Side-chain substitutions in a minibinder against CheD

The starting design is a helical minibinder of 63 residues that lays its first two helices against the probable chemoreceptor glutamine deamidase CheD from Gemmatimonas. Every structure and effect described here is computed, not measured.

Target sequence: MTTLINVPIADLAVATADSTLVTTGLGSCVAIALHDARQQVGALAHVLLPHAALSSQAPREGKFPSTAVPAMLARMRALGATGEIHARLIGGASMFGPLLPAGAVGLGVRNVKAARQACADHAVPIVGEEVGGTMGRSVYFHVGTGAVQVRTVRGDHVEL

Starting binder sequence: MDEKMVRRFLREYFKAYGRYITTKRAQEDNYEMILYIMKVYHGINSPENIKRVRELFDEFLNQ

Computed backbone of the complex, before any changes:
């Protein structure tokens, strides 16, 4: 039995082996799951937007990949994550494609690109992705095992 | 500003995300995403038009 910790939109959490980090409502947003398998420490962020340039508010660290990744790494290290840390990315769906101008690069694509860049900027290898498509997703990240279960709104599921 | 487009977008947005917009913090985060979409994809950048987007968002919150 594991403890469920919900990670809301624009937020992040860090946990250890006894926890499952959960986030729901991933449309165009991206979840970034970080894992230190040796130390069994994990973090999950539900990032909102690709960057802060258009934001008028002081951002919580979980809003953008560029702030979320370093914040998660720092908090994981504070919990003893001294091993290699790997990333998995989930989400980035094209939720409103027909409502955008023809030929526009959708918000989901922009969020995935920003998440990839943030991981690269901090030397965190991405070891799995379940990104794109047109359906909303939920993530269940079992920190002890490292398993990332992804469920769609239709009830399909995959494990990363 | 194409207000019909904004209302159609908000309708679809609340259909997809409305169940998650339950706290004041969630309201502001979702508004920020909507505003990003309006600015980046629809060129809605004047203060008058931004104010109107907020009014429409608030209208949908209260339905």
């Amino acid at each position: 039995m594991t403890t469920l910790i919900n990670v809301p939109i624009a937020d992040l959490a860090v946990a250890t082996a006894d926890s499952t980090l959960v986030t729901t409502g991933l449309g165009s947003c991206v979840a970034i799951a970080l894992h230190d398998a040796r130390q069994q420490v994990g973090a999950l962020a539900h990032v909102l937007l690709p960057h802060a340039a258009l934001s008028s508010q002081a951002p919580r660290e979980g809003k953008f990949p560029s702030t979320a990744v370093p914040a998660m790494l720092a908090r994981m290290r504070a919990l003893g994550a001294t091993g290699e840390i790997h990333a998995r990315l989930i989400g980035g769906a094209s939720m409103f494609g027909p409502l955008l101008p023809a030929g526009a690069v959708g918000l989901g694509v922009r969020n995935v690109k920003a998440a990839r860049q943030a991981c690269a900027d901090h030397a965190v290898p991405i070891v799995g992705e379940e990104v794109g498509g047109t359906m909303g997703r939920s993530v269940y990240f079992h920190v002890g095992t490292g398993a990332v279960q992804v469920r769609t709104v239709r009830g399909d599921h995959v494990e990363l | 500003m194409d207000e019909k487009m904004v209302r159609r977008f908000l309708r679809e947005y609340f259909k997809a995300y409305g169940r998650y917009i339950t706290t004041k913090r969630a309201q502001e985060d979702n508004y920020e995403m909507i505003l990003y979409i309006m600015k980046v994809y629809h060129g809605i950048n004047s203060p008058e038009n931004i104010k109107r987007v907020r009014e429409l968002f608030d209208e949908f919150l209260n339905q």

The target site consists mostly of loops. From binder helix 1, Phe9, Glu12, Tyr13 and Tyr17 gather around target Phe96. From helix 2, Met33, Tyr36 and Ile37 rest on target Leu107, while Asp29 and Glu32 form salt bridges to a basic patch made by target Arg60 and Lys63. Binder Tyr41 lies along target residues Leu100 to Gly106 and hydrogen-bonds to target Arg110 and nearby backbone. Below, residues belong to the binder unless assigned to the target, and each step is compared with the working design, the best one so far.

1. For Y36E/I37L, the predicted call is far worse. Tyr36 had lain against target Leu49, Pro50, Leu54 and Leu107, and Ile37 against the same Leu107. The variant cannot be placed reliably on the target, so its contacts are unknown. A carboxylate is probably a poor replacement for a ring on such a nonpolar surface, though the change at 37 may contribute. The starting design stays.

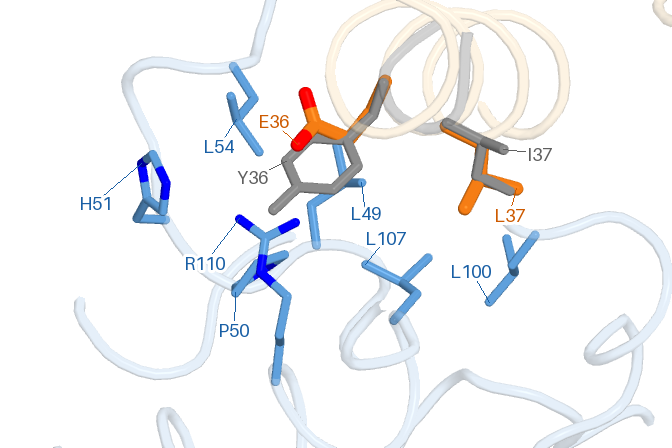
Y36E/I37L, with old side chains in gray, new ones in orange and target residues, including Leu49, Pro50, Leu54 and Leu107, in blue. Only one of the repeated predictions is pictured each time, with dashes for its possible hydrogen bonds; the discussion ignores those that don't recur across predictions.

2. Under E28N/D29E/M33W, predicted binding is far worse. Glu28 only grazed target Gln57, but Asp29 paired with target Arg60 and Lys63, and Met33 fitted against target Leu48 and Leu107. Again no dependable placement emerges. A rigid tryptophan may crowd the space that methionine filled, or the longer acid may misalign the salt bridges. All three are dropped.

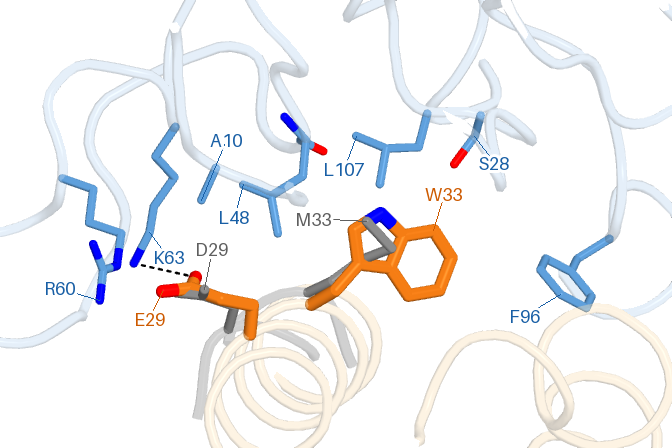
D29E/M33W near target Leu48, Arg60, Lys63 and Leu107.

3. For F9G/Y13F/R25Q, the computed binding verdict is favorable. Gly9 gives up most of the packing that Phe9 made with target Phe96 and Leu99. Phe13, lacking the tyrosine hydroxyl, keeps target Phe96 and adds Met95. Arg25 had a salt bridge to target Asp11 but sat near the like charge of target Arg60, to which neutral Gln25 now hydrogen-bonds. A better nonpolar fit or relief of repulsion could account for the gain, but the effects are not separated. All three enter the working design.

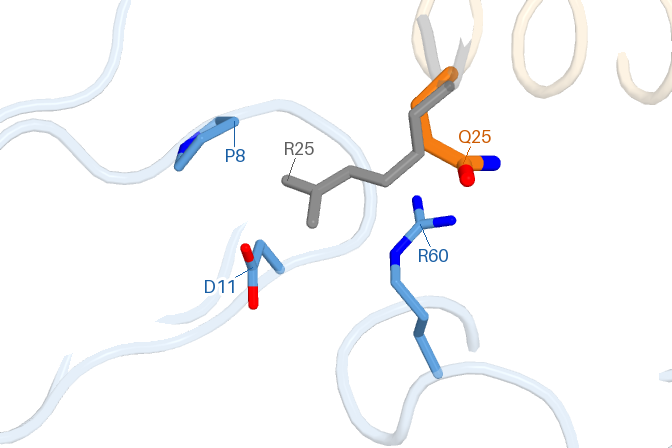
R25Q with target Pro8, Asp11 and Arg60.

4. F13Y/R54K is expected to lower affinity for the target. Restoring the hydroxyl at 13 preserves contact with target Phe96 but loses Met95. Position 54, on helix 3, has no lasting target contact as either residue. Position 13 is thus the likelier cause, perhaps because a hydroxyl is costly to bury. Neither substitution is kept.

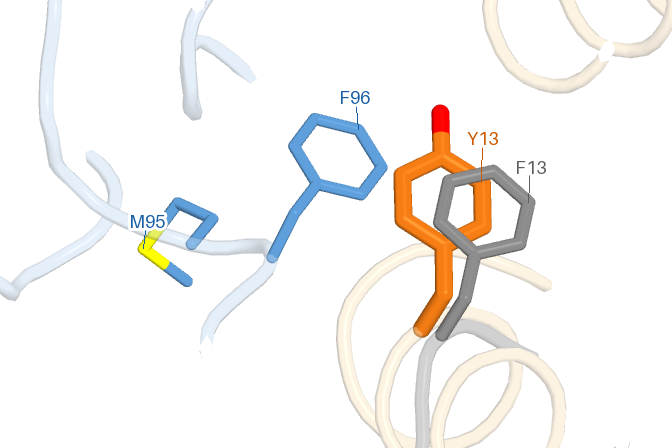
F13Y beside target Met95 and Phe96.

5. The binder carrying N30Y/H42F outperforms the working design in modelled binding. Asn30 hardly reached target Ile9, whereas Tyr30 rests on it and hydrogen-bonds to the backbone of target Gly25. His42 touched target Pro101 and bonded to the backbone of target Leu99; Phe42 instead settles among target Phe96, Leu99 and Leu100. Both substitutions add nonpolar contact, a plausible source of the gain, and both are carried forward.

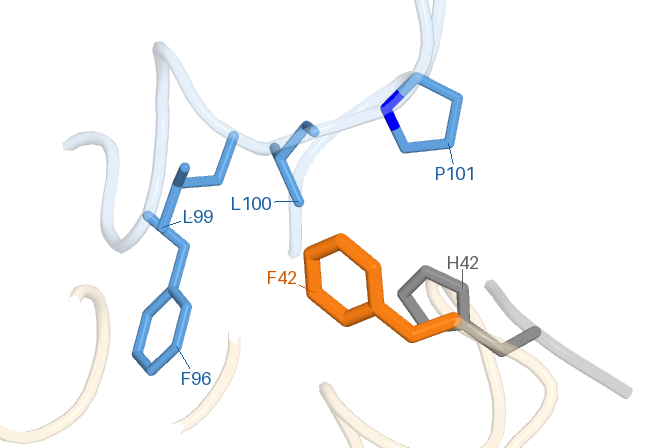
H42F with target Phe96, Leu99, Leu100 and Pro101.

6. The Y30F/Y36F/F42I variant shows reduced predicted binding. Removing two hydroxyls removes two hydrogen bonds, from Tyr30 to target Gly25 and from Tyr36 to target Arg110, although both rings stay packed. The smaller, branched Ile42 falls away from the hydrophobic cluster that Phe42 reached. Any of these losses could matter, and the variant is set aside.

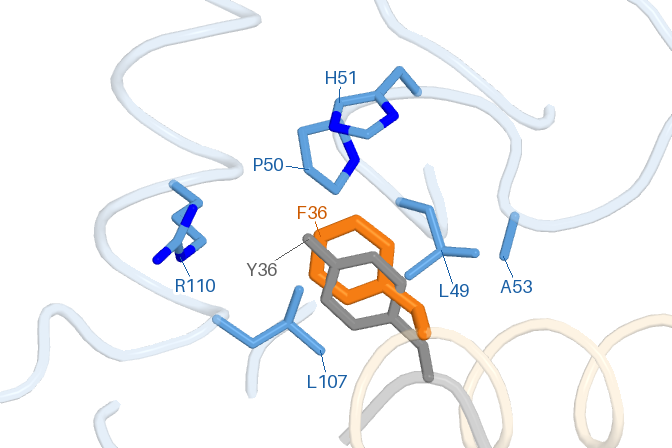
Y36F among target Leu49, Pro50, His51, Leu107 and Arg110.

7. For G9F, the predicted call is better. Glycine merely brushed target Phe96 and Leu99, and the restored ring lies against both. Glu12 and Phe13 also regain target Phe96, although Phe13 loses target Met95. This single substitution isolates the benefit of phenylalanine, which probably covers nonpolar surface and steadies the helix better than glycine. It also suggests that step 3 succeeded despite F9G. Phe9 is kept.

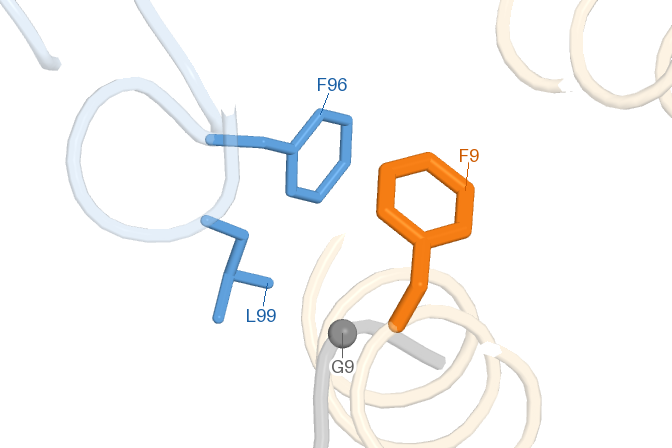
G9F beside target Phe96 and Leu99.

8. Under N45F, predicted binding is essentially unaffected. Position 45 lies in a binder loop, where neither asparagine nor phenylalanine holds a contact with the target. The added ring apparently has nothing to engage, and the working design keeps Asn45.

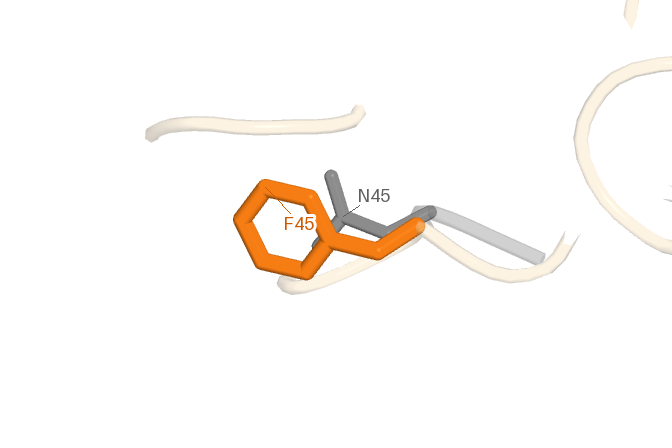
N45F, with no target residue near enough to draw.

9. For I34F/N45F, the computed verdict is favorable. Neither position steadily touches the target, before or after. Elsewhere, Phe9 gains target Leu100 and Ile37 gains target Phe96, while Tyr41 loses packing with target Arg110 and Phe42 with target Leu100. Since N45F alone was neutral, the gain points to Phe34, alone or with Phe45. It may adjust how the helices sit together, but direct contacts do not explain the result. Both are adopted.

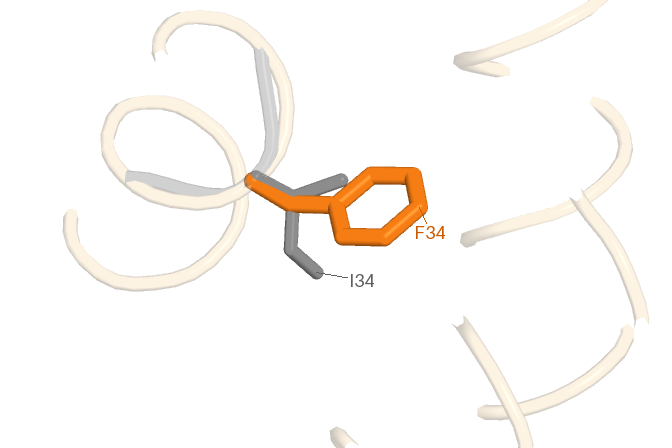
I34F, with no target residue near enough to draw.

10. Y20L is expected to leave affinity about intact. Tyr20 leans on target Thr24 and Gly25, while leucine retains only the glycine contact. A smaller nonpolar side chain seems sufficient here but offers no advantage, so Tyr20 stays.

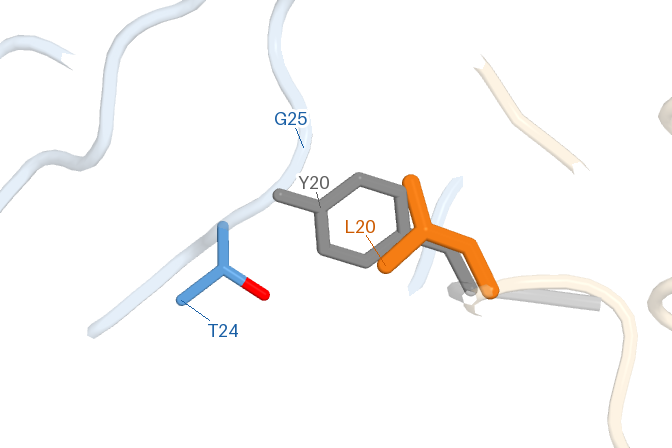
Y20L beside target Thr24 and Gly25.

11. The binder carrying R8W/Y36W roughly matches the working design in modelled binding. Trp8 touches target Leu99, as arginine did. Trp36 keeps target Leu49, Pro50 and Leu107 and exchanges Leu54 for Arg110. This surface appears to accept a larger ring without rewarding it. Neither substitution is retained.

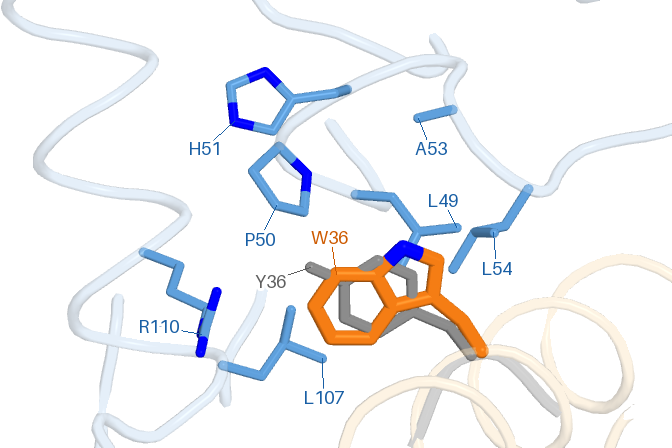
Y36W among target Leu49, Pro50, Leu54, Leu107 and Arg110.

12. The F9D/E32D variant shows reduced predicted binding. Asp9 still touches target Phe96 but loses Leu99 and Leu100, and binder Glu12, Ala16 and Tyr17 all lose target Phe96. Asp32 keeps the salt bridge to target Lys63, trading contact with target Leu48 and Leu49 for hydrogen bonds to Ser55 and Ser56. Given step 7, a charge in place of the ring at 9 is a likely liability, though shortening Glu32 may also cost something. Both are discarded.

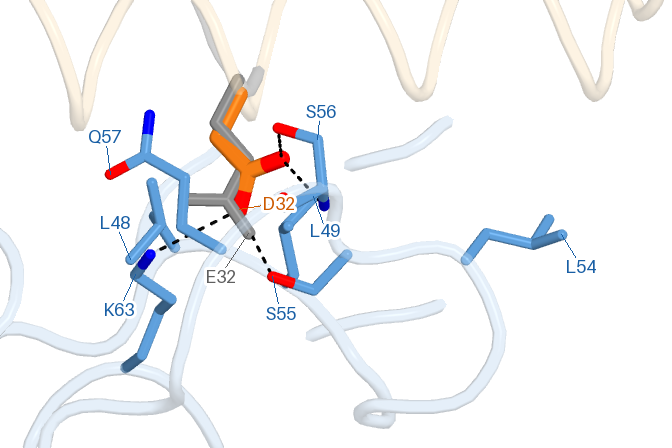
E32D with target Leu48, Leu49, Ser55, Ser56 and Lys63.

13. For I21M/F45N, the predicted call is no real difference. Both are loop positions without a steady target contact in either form. That Phe45 can be removed here supports Phe34 as the important change in step 9. The working design retains Ile21 and Phe45.

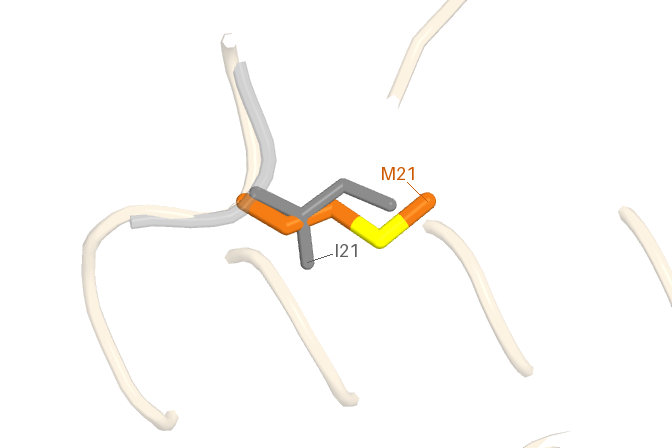
I21M, with no target residue near enough to draw.

14. Under F13Y/Q25A/V40D, predicted binding is worse. Tyr13 stays on target Phe96, but Ala25 loses the hydrogen bond and packing that glutamine made with target Arg60. Asp40 forms a salt bridge with target Arg110, which valine scarcely reached. Elsewhere, Glu32 loses target Leu48 and Ile37 loses target Phe96. The new charge pair apparently does not compensate, and no single substitution can be blamed. None is kept.

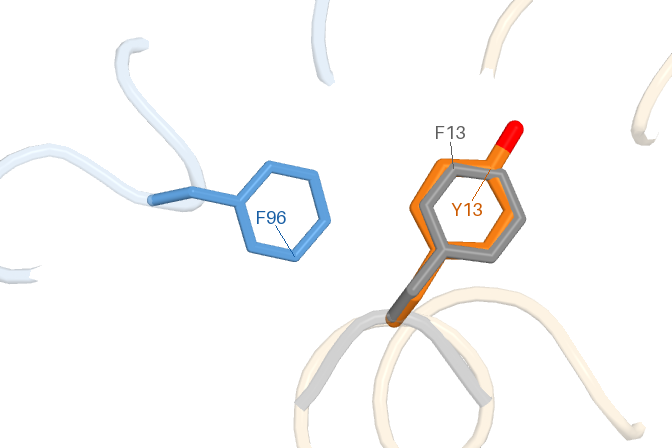
F13Y beside target Phe96.

15. For F9W/F13Y/Y36F, the computed verdict is neutral. Trp9 preserves the contacts with target Phe96, Leu99 and Leu100 and adds a hydrogen bond to the Leu99 backbone. Tyr13 remains on target Phe96, and Phe36 swaps target Leu54 for His51 while holding its other contacts. All three positions remain aromatic, which may explain the tolerance, although a gain at one could mask a loss at another. The working design is unchanged.

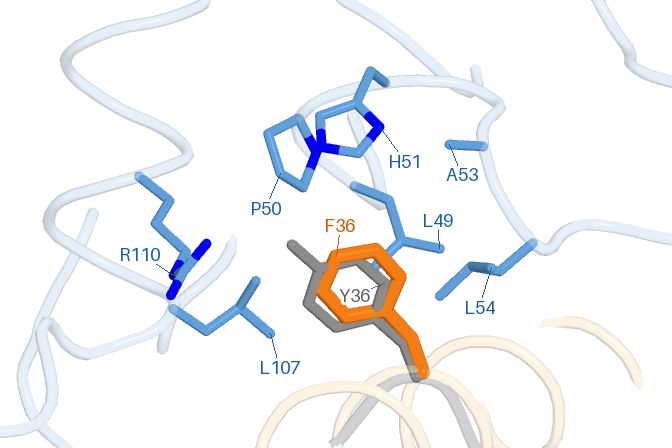
Y36F among target Leu49, Pro50, His51, Leu54 and Leu107.

16. E28D is expected to leave affinity much as it is. Glu28 has no persistent target contact, and Asp28 only skims target Gln57. Shortening an acid at the rim of the interface seems to matter little, and Glu28 stays.

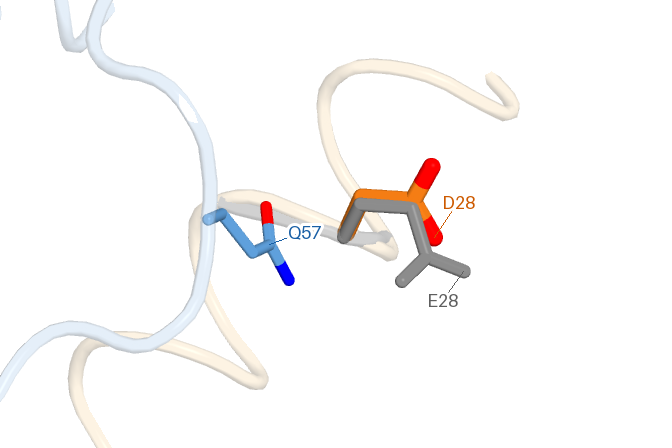
E28D near target Gln57.

17. The binder carrying Q25R about matches the working design in modelled binding. Arginine recovers the salt bridge to target Asp11, but replaces the hydrogen bond to target Arg60 with a close approach of like charges. These effects may cancel. Together with step 7, this makes Y13F the likeliest source of the gain in step 3, though it is never tested alone. Gln25 stays.

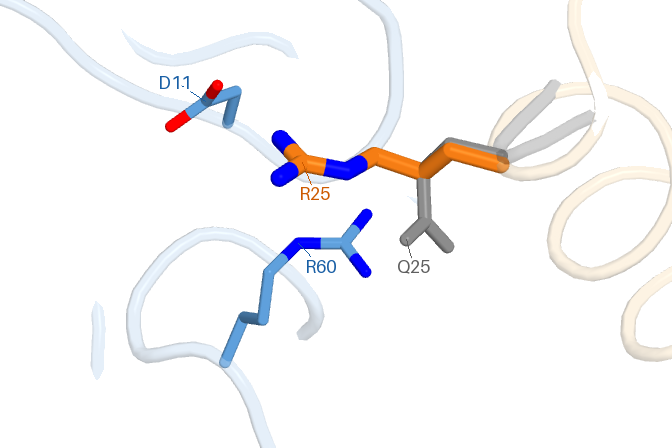
Q25R with target Asp11 and Arg60.

The best design overall is the one reached in step 9. It differs from the start by Y13F/R25Q/N30Y/I34F/H42F/N45F and is predicted to bind far better, with a confidently modelled interface.

Final binder sequence: MDEKMVRRFLREFFKAYGRYITTKQAQEDYYEMFLYIMKVYFGIFSPENIKRVRELFDEFLNQ

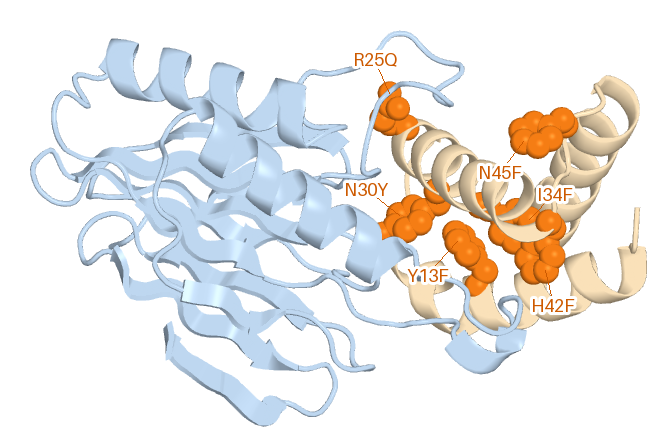
The final complex, with the target in pale blue, the binder in pale orange and side chains that differ from the start as orange spheres.

The predictions favor a binder that covers two nonpolar areas of this target. Around target Phe96, Leu99 and Leu100, they favor a large aromatic residue at 9 and probably phenylalanine over tyrosine at 13, supported by Ala16 and Tyr17. Around target Leu48, Leu49, Pro50 and Leu107, they favor Met33, Ile37 and a ring at 36, where tryptophan and phenylalanine each appear in a neutral variant. Tyr30 and Phe42 are favored as a pair, and Phe34 seems to help without touching the target. Tyr41 makes extensive contacts but is never varied.

On the polar side, the favored design sets Asp29 against target Arg60 and Glu32 against target Lys63, with either glutamine or arginine at 25. The predictions argue against glycine at 9. From combined substitutions, and so less certainly, they also discourage acids at 9 or 36, tryptophan at 33, isoleucine at 42, alanine at 25 and changes in the length of the acids at 29 and 32.